# Fitting a nanobody to the strands of a PilZ domain

How does a binder grip a surface where greasy and charged side chains sit side by side? On this PilZ domain-containing protein from Erythrobacter, the site is built mostly from strands, with leucines and a tryptophan among threonines and charged residues. A binder has to cover the nonpolar parts without cutting polar groups off from their partners.

The target sequence is: MGTLLTPSRTQPVLIKDVSATGAKILVRRPVRDKTGLLAWEDRKVWCEVVWVDGLMLGLHFLEAQAVEEDDF

The starting nanobody (VHH) is: QVQLVETGGGSVQAGDSLTLSCAASERLSRFDMLGWYRQVPGKEREPVAALSVDTGKTNYADSVEGRFTISRDNAKNTMYLRMSSLKPEDTAVYYCAALSLTSNGLVHVYWGQGTQVTVSS

Backbone model:
């Protein structure tokens, strides 16, 4: 169980598999956006969409940028 | 009570450039995603450009790729949309947005009031 935020929409998703570097998820509405924020189980991780097969997505977890712009 | 205020809209000719600004009442680092959206009467509001606050990565609609650039100035709590090579098809009301997603799946979306951009041939 999770939530995916993309520029186009937010939707509930089913987490099919999770690894150290990515996840496979099932979405309810097609995703054409290239990135999204995945939230589940008190975790929140930016992802790149690396493949799409119908409503199944392969996601690669992105690392946070060094936080240099917050201090201006 | 997050407030977003767009400025910079107006009427220009095809081929011109225009930069929109969006000032936020809070630090941009509070949000997960910053974005620009646009709406033409009779159509749905559509994403134009987005910026992932944590990663700095950007995403653009295919129709504006290579012509528009989203950016921010954290010291000024302001995001921007630099639009170049404008086309009549870019005519719309442009909205800035700031979005947060909690780890529990709760989404908060804050919208500006919109600014008109009109591009004449």
């Amino acid at each position: 169980m999770g939530t995916l935020l993309t520029p186009s929409r937010t939707q509930p998703v089913l987490i099919k598999d999770v690894s150290a570097t990515g996840a496979k998820i099932l979405v309810r509405r097609p995703v054409r956006d290239k990135t999204g924020l995945l939230a589940w189980e008190d975790r929140k991780v930016w992802c790149e969409v690396v493949w799409v097969d119908g409503l199944m997505l392969g996601l690669h977890f992105l690392e946070a940028q060094a936080v240099e712009e917050d201090d201006f | 009570q997050v407030q977003l205020v767009e400025t910079g809209g107006g009427s220009v000719q095809a081929g011109d450039s225009l930069t929109l600004s969006c000032a936020a009442s809070e630090r941009l680092s509070r949000f997960d995603m910053l974005g620009w959206y646009r709406q033409v009467p009779g159509k749905e509001r559509e994403p134009v450009a987005a910026l992932s606050v944590d990663t700095g990565k950007t995403n653009y609609a295919d129709s504006v790729e290579g012509r528009f650039t989203i950016s921010r100035d954290n010291a000024k709590n302001t995001m921007y949309l630099r639009m170049s090579s404008l086309k009549p098809e870019d005519t719309a009301v442009y909205y800035c947005a700031a979005l947060s997603l909690t780890s529990n799946g709760l989404v908060h979306v804050y919208w500006g009031q919109g600014t008109q951009v009109t591009v004449s041939s």

Numbering runs sequentially along each chain and follows no antibody scheme. All structures and effects on binding here come from a prediction model, not from laboratory measurements.

At the outset, the nanobody's CDR1 and framework meet the target's Pro7, CDR2 rests against Trp46, and CDR3 lies across the strands. Each step makes two mutations in the parent sequence, meaning the best design so far, and the parent changes only when a variant outranks it.

## CDR3 and the rim of the site

What happens when the nanobody takes R27N and L101H? It ranks far worse, and the model cannot place it reliably. Leu101 in CDR3 nestles against the target's Thr3, Leu5, Leu37 and Ala39, while its backbone hydrogen-bonds to Lys44. A polar histidine ring plausibly suits this largely nonpolar patch poorly. Arg27 in CDR1 only grazes the target's Asp70 and Asp71.

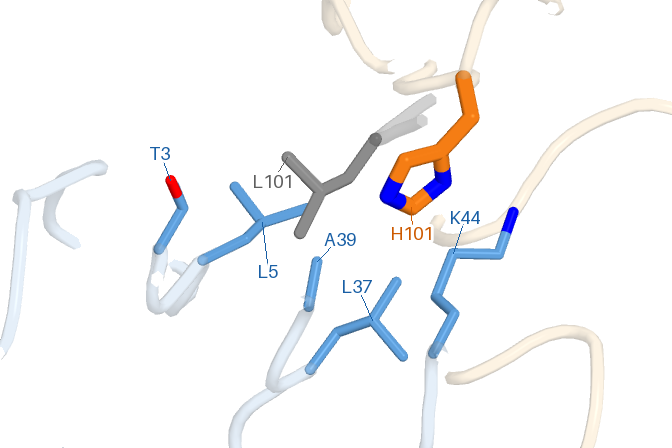
L101H, overlaid on the parent's pose, with the old side chain in gray, the new one in orange and the target's Thr3, Leu5, Leu37, Ala39 and Lys44 in blue. Here and below, any dashes link polar atoms that lie close in one sampled model; the text counts only contacts that most of the models share.

And if L101H is paired with S29L? This too scores far below the parent, with no dependable pose. Ser29 in CDR1 has no lasting contact to lose, so suspicion falls on the histidine common to both steps, although it is never tested alone.

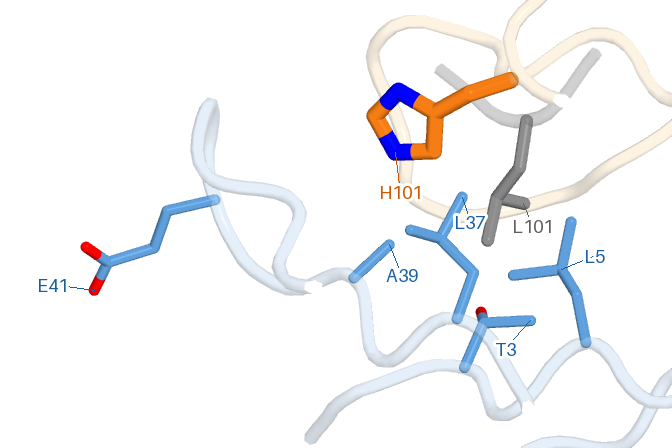
L101H beside the target's Thr3, Leu5, Leu37, Ala39 and Glu41.

How do N59H and G105I fare? The variant ranks far worse, and its placement is uncertain. Asn59 in CDR2 merely brushes the target's Asp33, Lys34 and Thr35, and Gly105 in CDR3 skims Thr3. Such light contacts do not explain the drop, though isoleucine may resist a backbone shape that glycine allows.

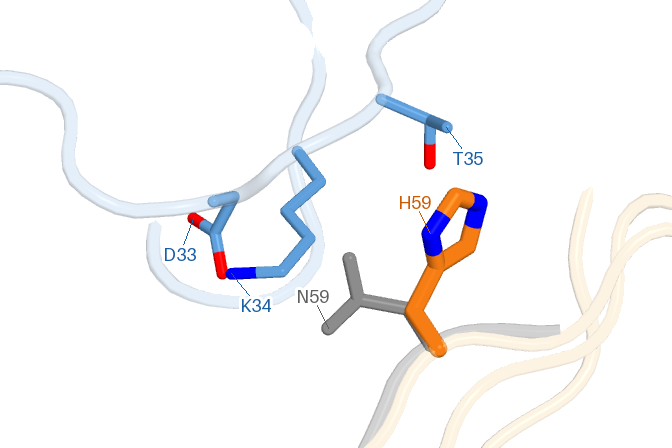
N59H overlaid on the parent's pose, near the target's Asp33, Lys34 and Thr35.

## Around the target's Leu5 and Trp46

What do S52A and L99F do together? They score above the starting design and form the new parent sequence. In CDR2, Ala52 gives up serine's hydrogen bond to the target's Trp46 but still lies against it. In CDR3, Phe99 covers the target's Leu5, as leucine did. Either a more nonpolar neighbor for the tryptophan or a broader cover for the leucine could account for the gain.

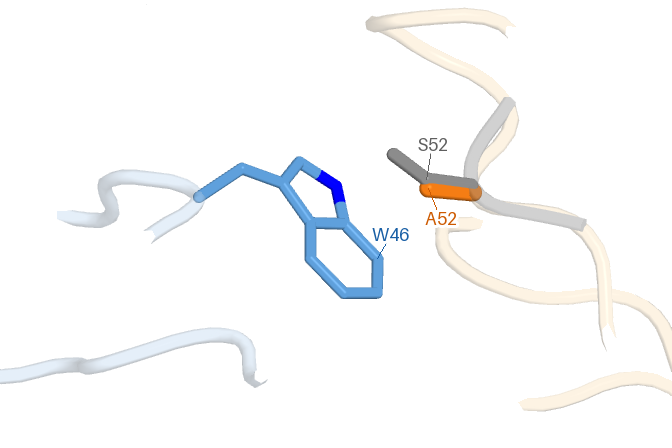
S52A next to the target's Trp46.

Next, what of M33V with F99W? The design falls far below its new parent and has no trustworthy pose. Met33 in CDR1 spans the target's Thr6, Pro7 and Trp46, a reach that short, branched valine probably lacks. Tryptophan may also be too bulky for the space Phe99 occupies by the target's Leu5.

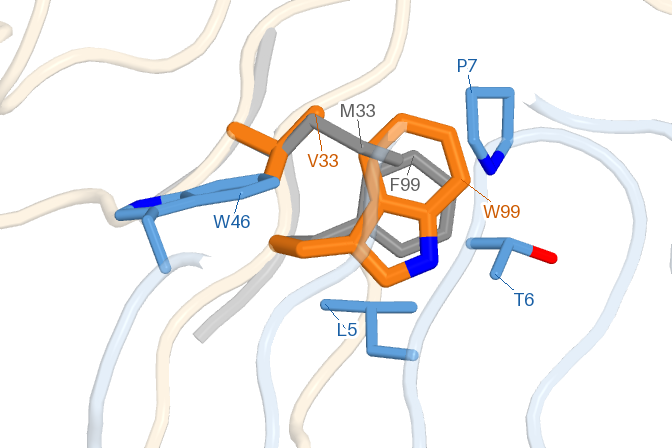
M33V and F99W overlaid on the parent's pose, with the target's Leu5, Thr6, Pro7 and Trp46.

Where do L101M and G105S leave the design? It ranks worse. The nanobody's Met101 keeps all of leucine's partners, and Ser105 adds a hydrogen bond to the target's Thr3, so the contacts offer no explanation. Perhaps flexible methionine pays more to hold still than leucine does.

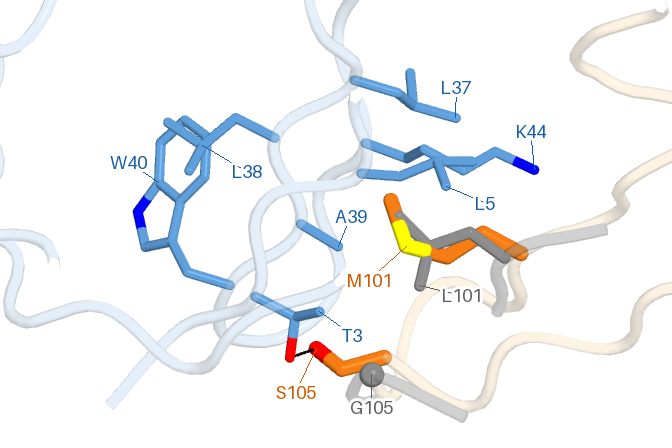
L101M and G105S among the target's Thr3, Leu5, Leu37, Ala39 and Lys44.

What comes of F99Y and L101E? The pair scores far below the parent, leaving the model unsure where the nanobody sits. Both mutations bring polar groups toward the target's Leu5. Glutamate looks especially costly, since it would have to shed water to occupy Leu101's nonpolar seat.

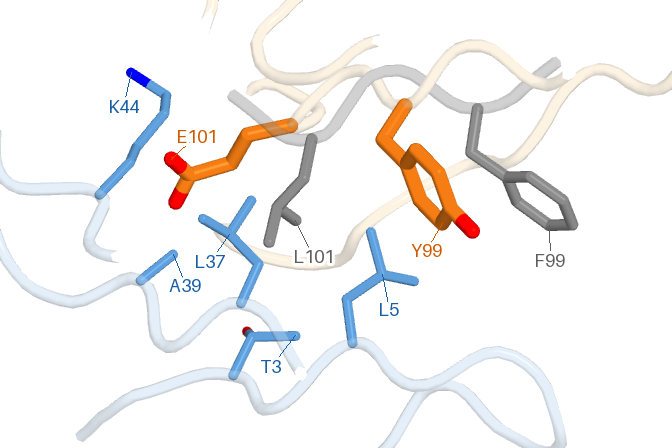
L101E and F99Y with the target's Thr3, Leu5, Leu37, Ala39 and Lys44.

## CDR2, CDR1 and the tip of CDR3

How does CDR2 respond to A52L and D54Q? The result ranks far worse. Leu52 still touches the target's Trp46. Gln54 keeps aspartate's backbone hydrogen bond with the target's Gln65 but loses its contact with the tryptophan. One reading is that the larger leucine keeps the loop from settling closely.

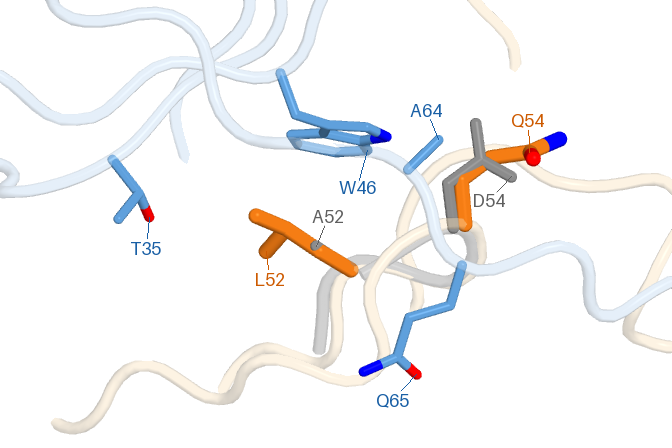
D54Q and A52L near the target's Thr35, Trp46, Ala64 and Gln65.

What about A52F with T55N? This variant lands far below the parent. The nanobody's Phe52 reaches beyond the target's Trp46 to Pro7, Thr35 and Gly36, and Asn55 stays on Trp46 as threonine did. Elsewhere, the nanobody's Asn59 gains Pro7 while Met33 loses Trp46, suggesting that the new ring makes its contacts at a neighbor's expense.

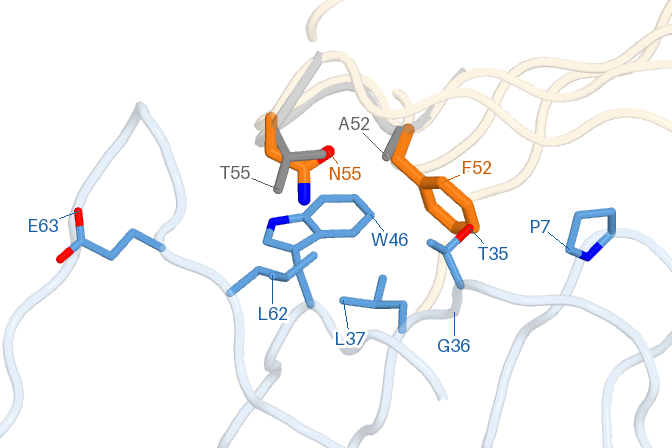
A52F and T55N with the target's Pro7, Thr35, Gly36, Trp46 and Leu62.

How does the model judge M33I and S103D? It ranks them far worse and finds no reliable pose. Isoleucine branches near the backbone and may not follow Met33's path between the target's Pro7 and Trp46. In CDR3, Ser103 sits against the target's Asp42, so an aspartate there risks repulsion.

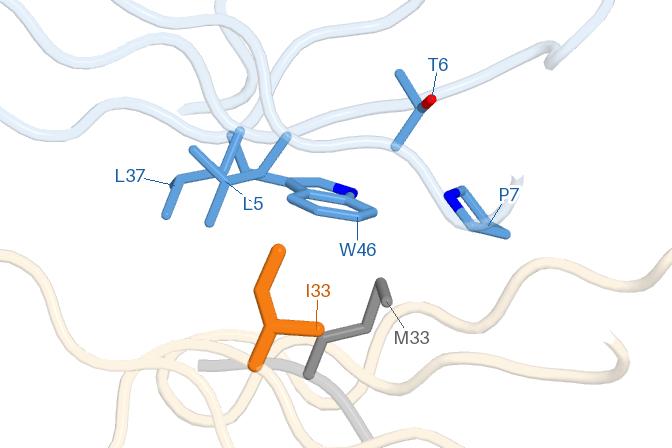
M33I with the target's Leu5, Thr6, Pro7, Leu37 and Trp46.

What follows from D54S and S103V? The design ranks better, and both mutations join the parent sequence. The nanobody's Ser54 trades the backbone bond with the target's Gln65 for a hydrogen bond to Trp46. Val103 extends serine's contact with the target's Asp42 to Arg43 and Lys44, whose long carbon chains can accommodate a nonpolar neighbor. Either change could be responsible.

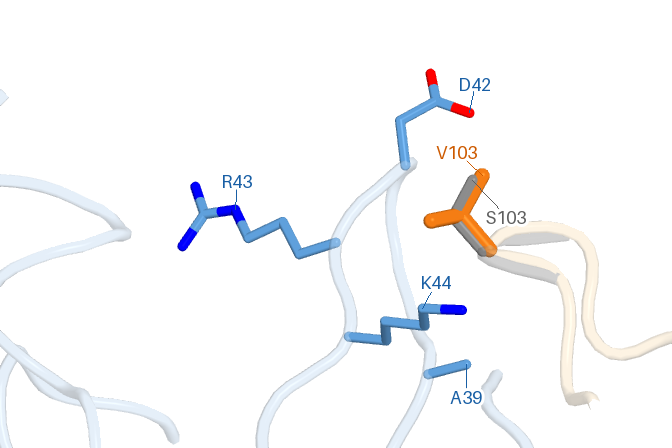
S103V beside the target's Ala39, Asp42, Arg43 and Lys44.

What is the effect of L101Y and G105L in CDR3? They score far below the updated parent. Tyr101 keeps leucine's packing partners and hydrogen-bonds to the backbone of the target's Thr3, Leu5 and Leu37, while Leu105 reaches Ala39 and Trp40. However, the backbone bond to Lys44 disappears, and the nanobody's Val103 leaves Asp42 and Arg43. The added bulk seems to push the loop out of position.

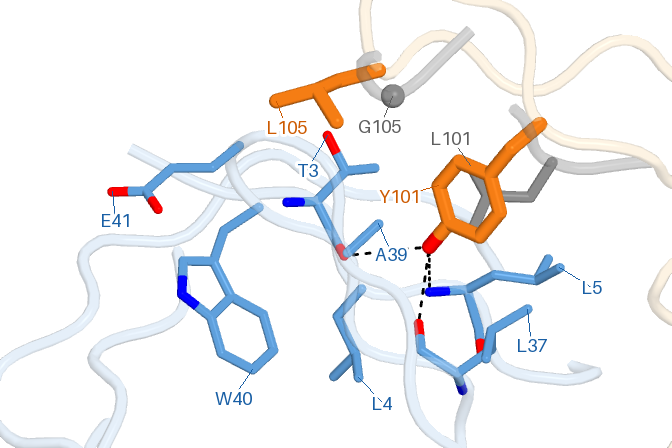
L101Y and G105L among the target's Thr3, Leu5, Leu37, Ala39 and Trp40.

## The neighbors of the target's Trp46 and Pro7

What if A52G accompanies S54D? The variant ranks worse. The nanobody's Gly52 hardly reaches the target's Trp46, and Asp54 swaps the hydrogen bond to that ring for the earlier backbone bond with Gln65. Its Thr55 picks up the target's Leu62 and Gln65, apparently too little to make up for a looser hold on the tryptophan.

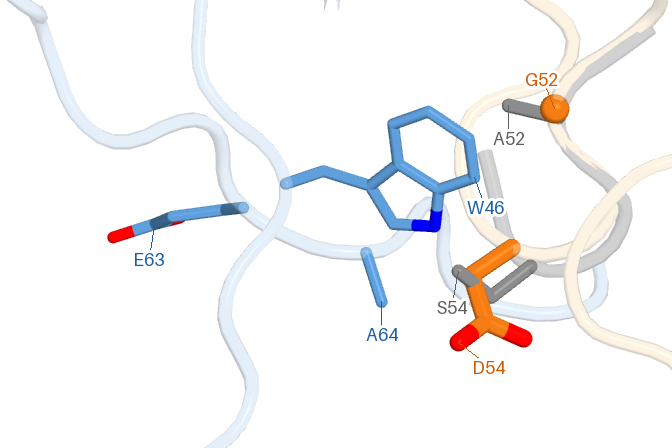
S54D and A52G near the target's Trp46, Glu63 and Ala64.

How do D32S and S54G compare with the parent? They score far below it. Asp32 in CDR1 forms a salt bridge with the target's Lys44 and leans on Leu37, whereas serine only grazes them. Gly54 has no hydroxyl to offer the target's Trp46. With both polar links gone at once, their separate worth is unclear.

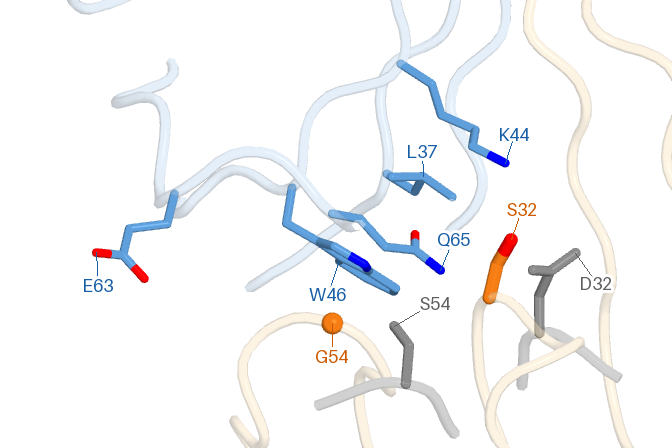
D32S and S54G with the target's Leu37, Lys44, Trp46, Glu63 and Gln65.

What happens with M33I and F99R? Predicted binding is far worse, with no convincing pose. The nanobody's Met33 now touches the target's Leu5 as well as Thr6, Pro7 and Trp46, and isoleucine may fit that stretch poorly. Arginine also places a charge where Phe99 covers Leu5.

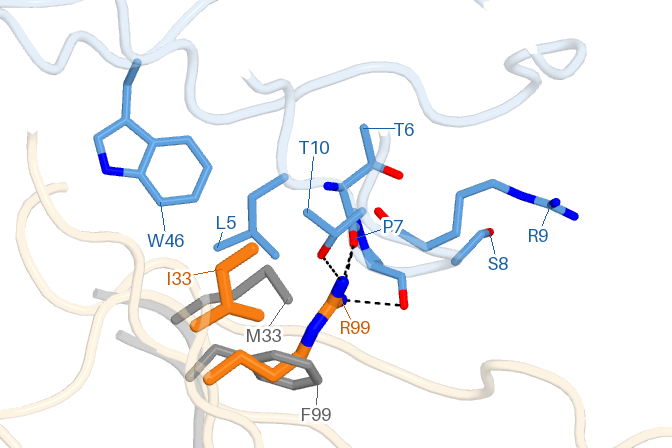
M33I and F99R with the target's Leu5, Thr6, Pro7, Ser8 and Trp46.

## The outer edge of CDR2

Where do S54E and N59F rank? They come out below the parent. The nanobody's Phe59 turns a glancing contact into packing against the target's Pro7 and Thr35, and its Lys57 gains a salt bridge to Glu48. But Glu54 loses serine's bond to Trp46 and sits near the target's like-charged Glu63, which may outweigh those additions.

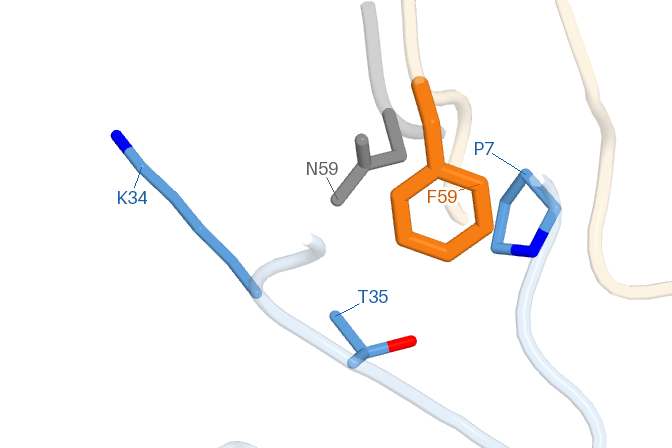
N59F beside the target's Pro7, Lys34 and Thr35.

What do T55I and G56D bring? This variant scores above the parent and replaces it. The nanobody's Ile55 keeps threonine's contact with the target's Trp46 and adds Leu62, a natural match for a nonpolar side chain. Its Asn59 also gains a hydrogen bond to the target's Thr35. Asp56, like the glycine before it, makes no lasting contact, though it could influence the loop's shape.

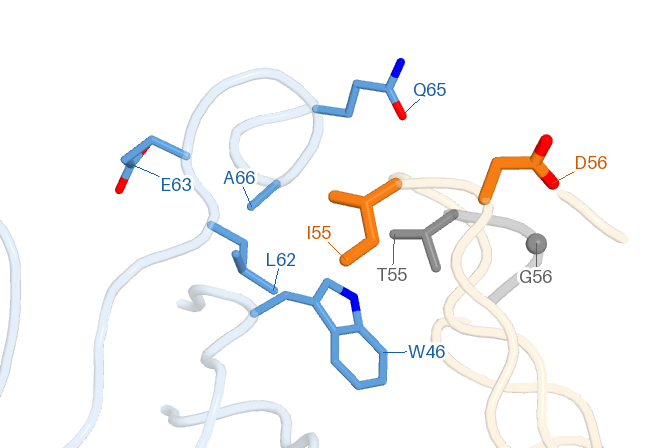
T55I and G56D near the target's Trp46, Leu62, Glu63 and Gln65.

## What this surface asks of a binder

The best design carries S52A, D54S, T55I, G56D, L99F and S103V. It ranks far better than the start, and its interface is predicted with confidence.

Its sequence is: QVQLVETGGGSVQAGDSLTLSCAASERLSRFDMLGWYRQVPGKEREPVAALAVSIDKTNYADSVEGRFTISRDNAKNTMYLRMSSLKPEDTAVYYCAAFSLTVNGLVHVYWGQGTQVTVSS

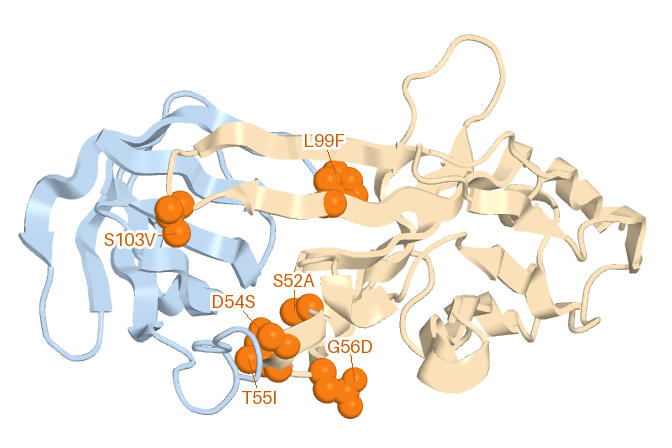
The final complex, with the target in pale blue, the nanobody in pale orange and side chains that differ from the start as orange spheres.

Because the mutations come in pairs, preferences at single positions are inferences. The predictions favor a well-fitted nonpolar center: the nanobody's Leu101 on the target's Thr3, Leu5, Leu37 and Ala39, Phe99 on Leu5, and unbranched Met33 stretching from Leu5 to Trp46. Every variant replacing Leu101 or Met33 ranks worse. Framework residues Tyr37 and Pro47 hold the target's Pro7 in both the starting and final designs.

Around the target's Trp46, the model prefers a small alanine at nanobody position 52, a hydrogen-bonding serine at 54 and a nonpolar isoleucine at 55. It also favors keeping the nanobody's Asp32 opposite the target's Lys44, and Val103 beside Asp42 and Arg43.

The predictions argue against polar or charged groups over the target's Leu5, bulky side chains at nanobody position 52, and acidic ones near the target's Asp42 or Glu63. Extra contacts are no guarantee of a better rank, especially when they come with the loss of existing ones.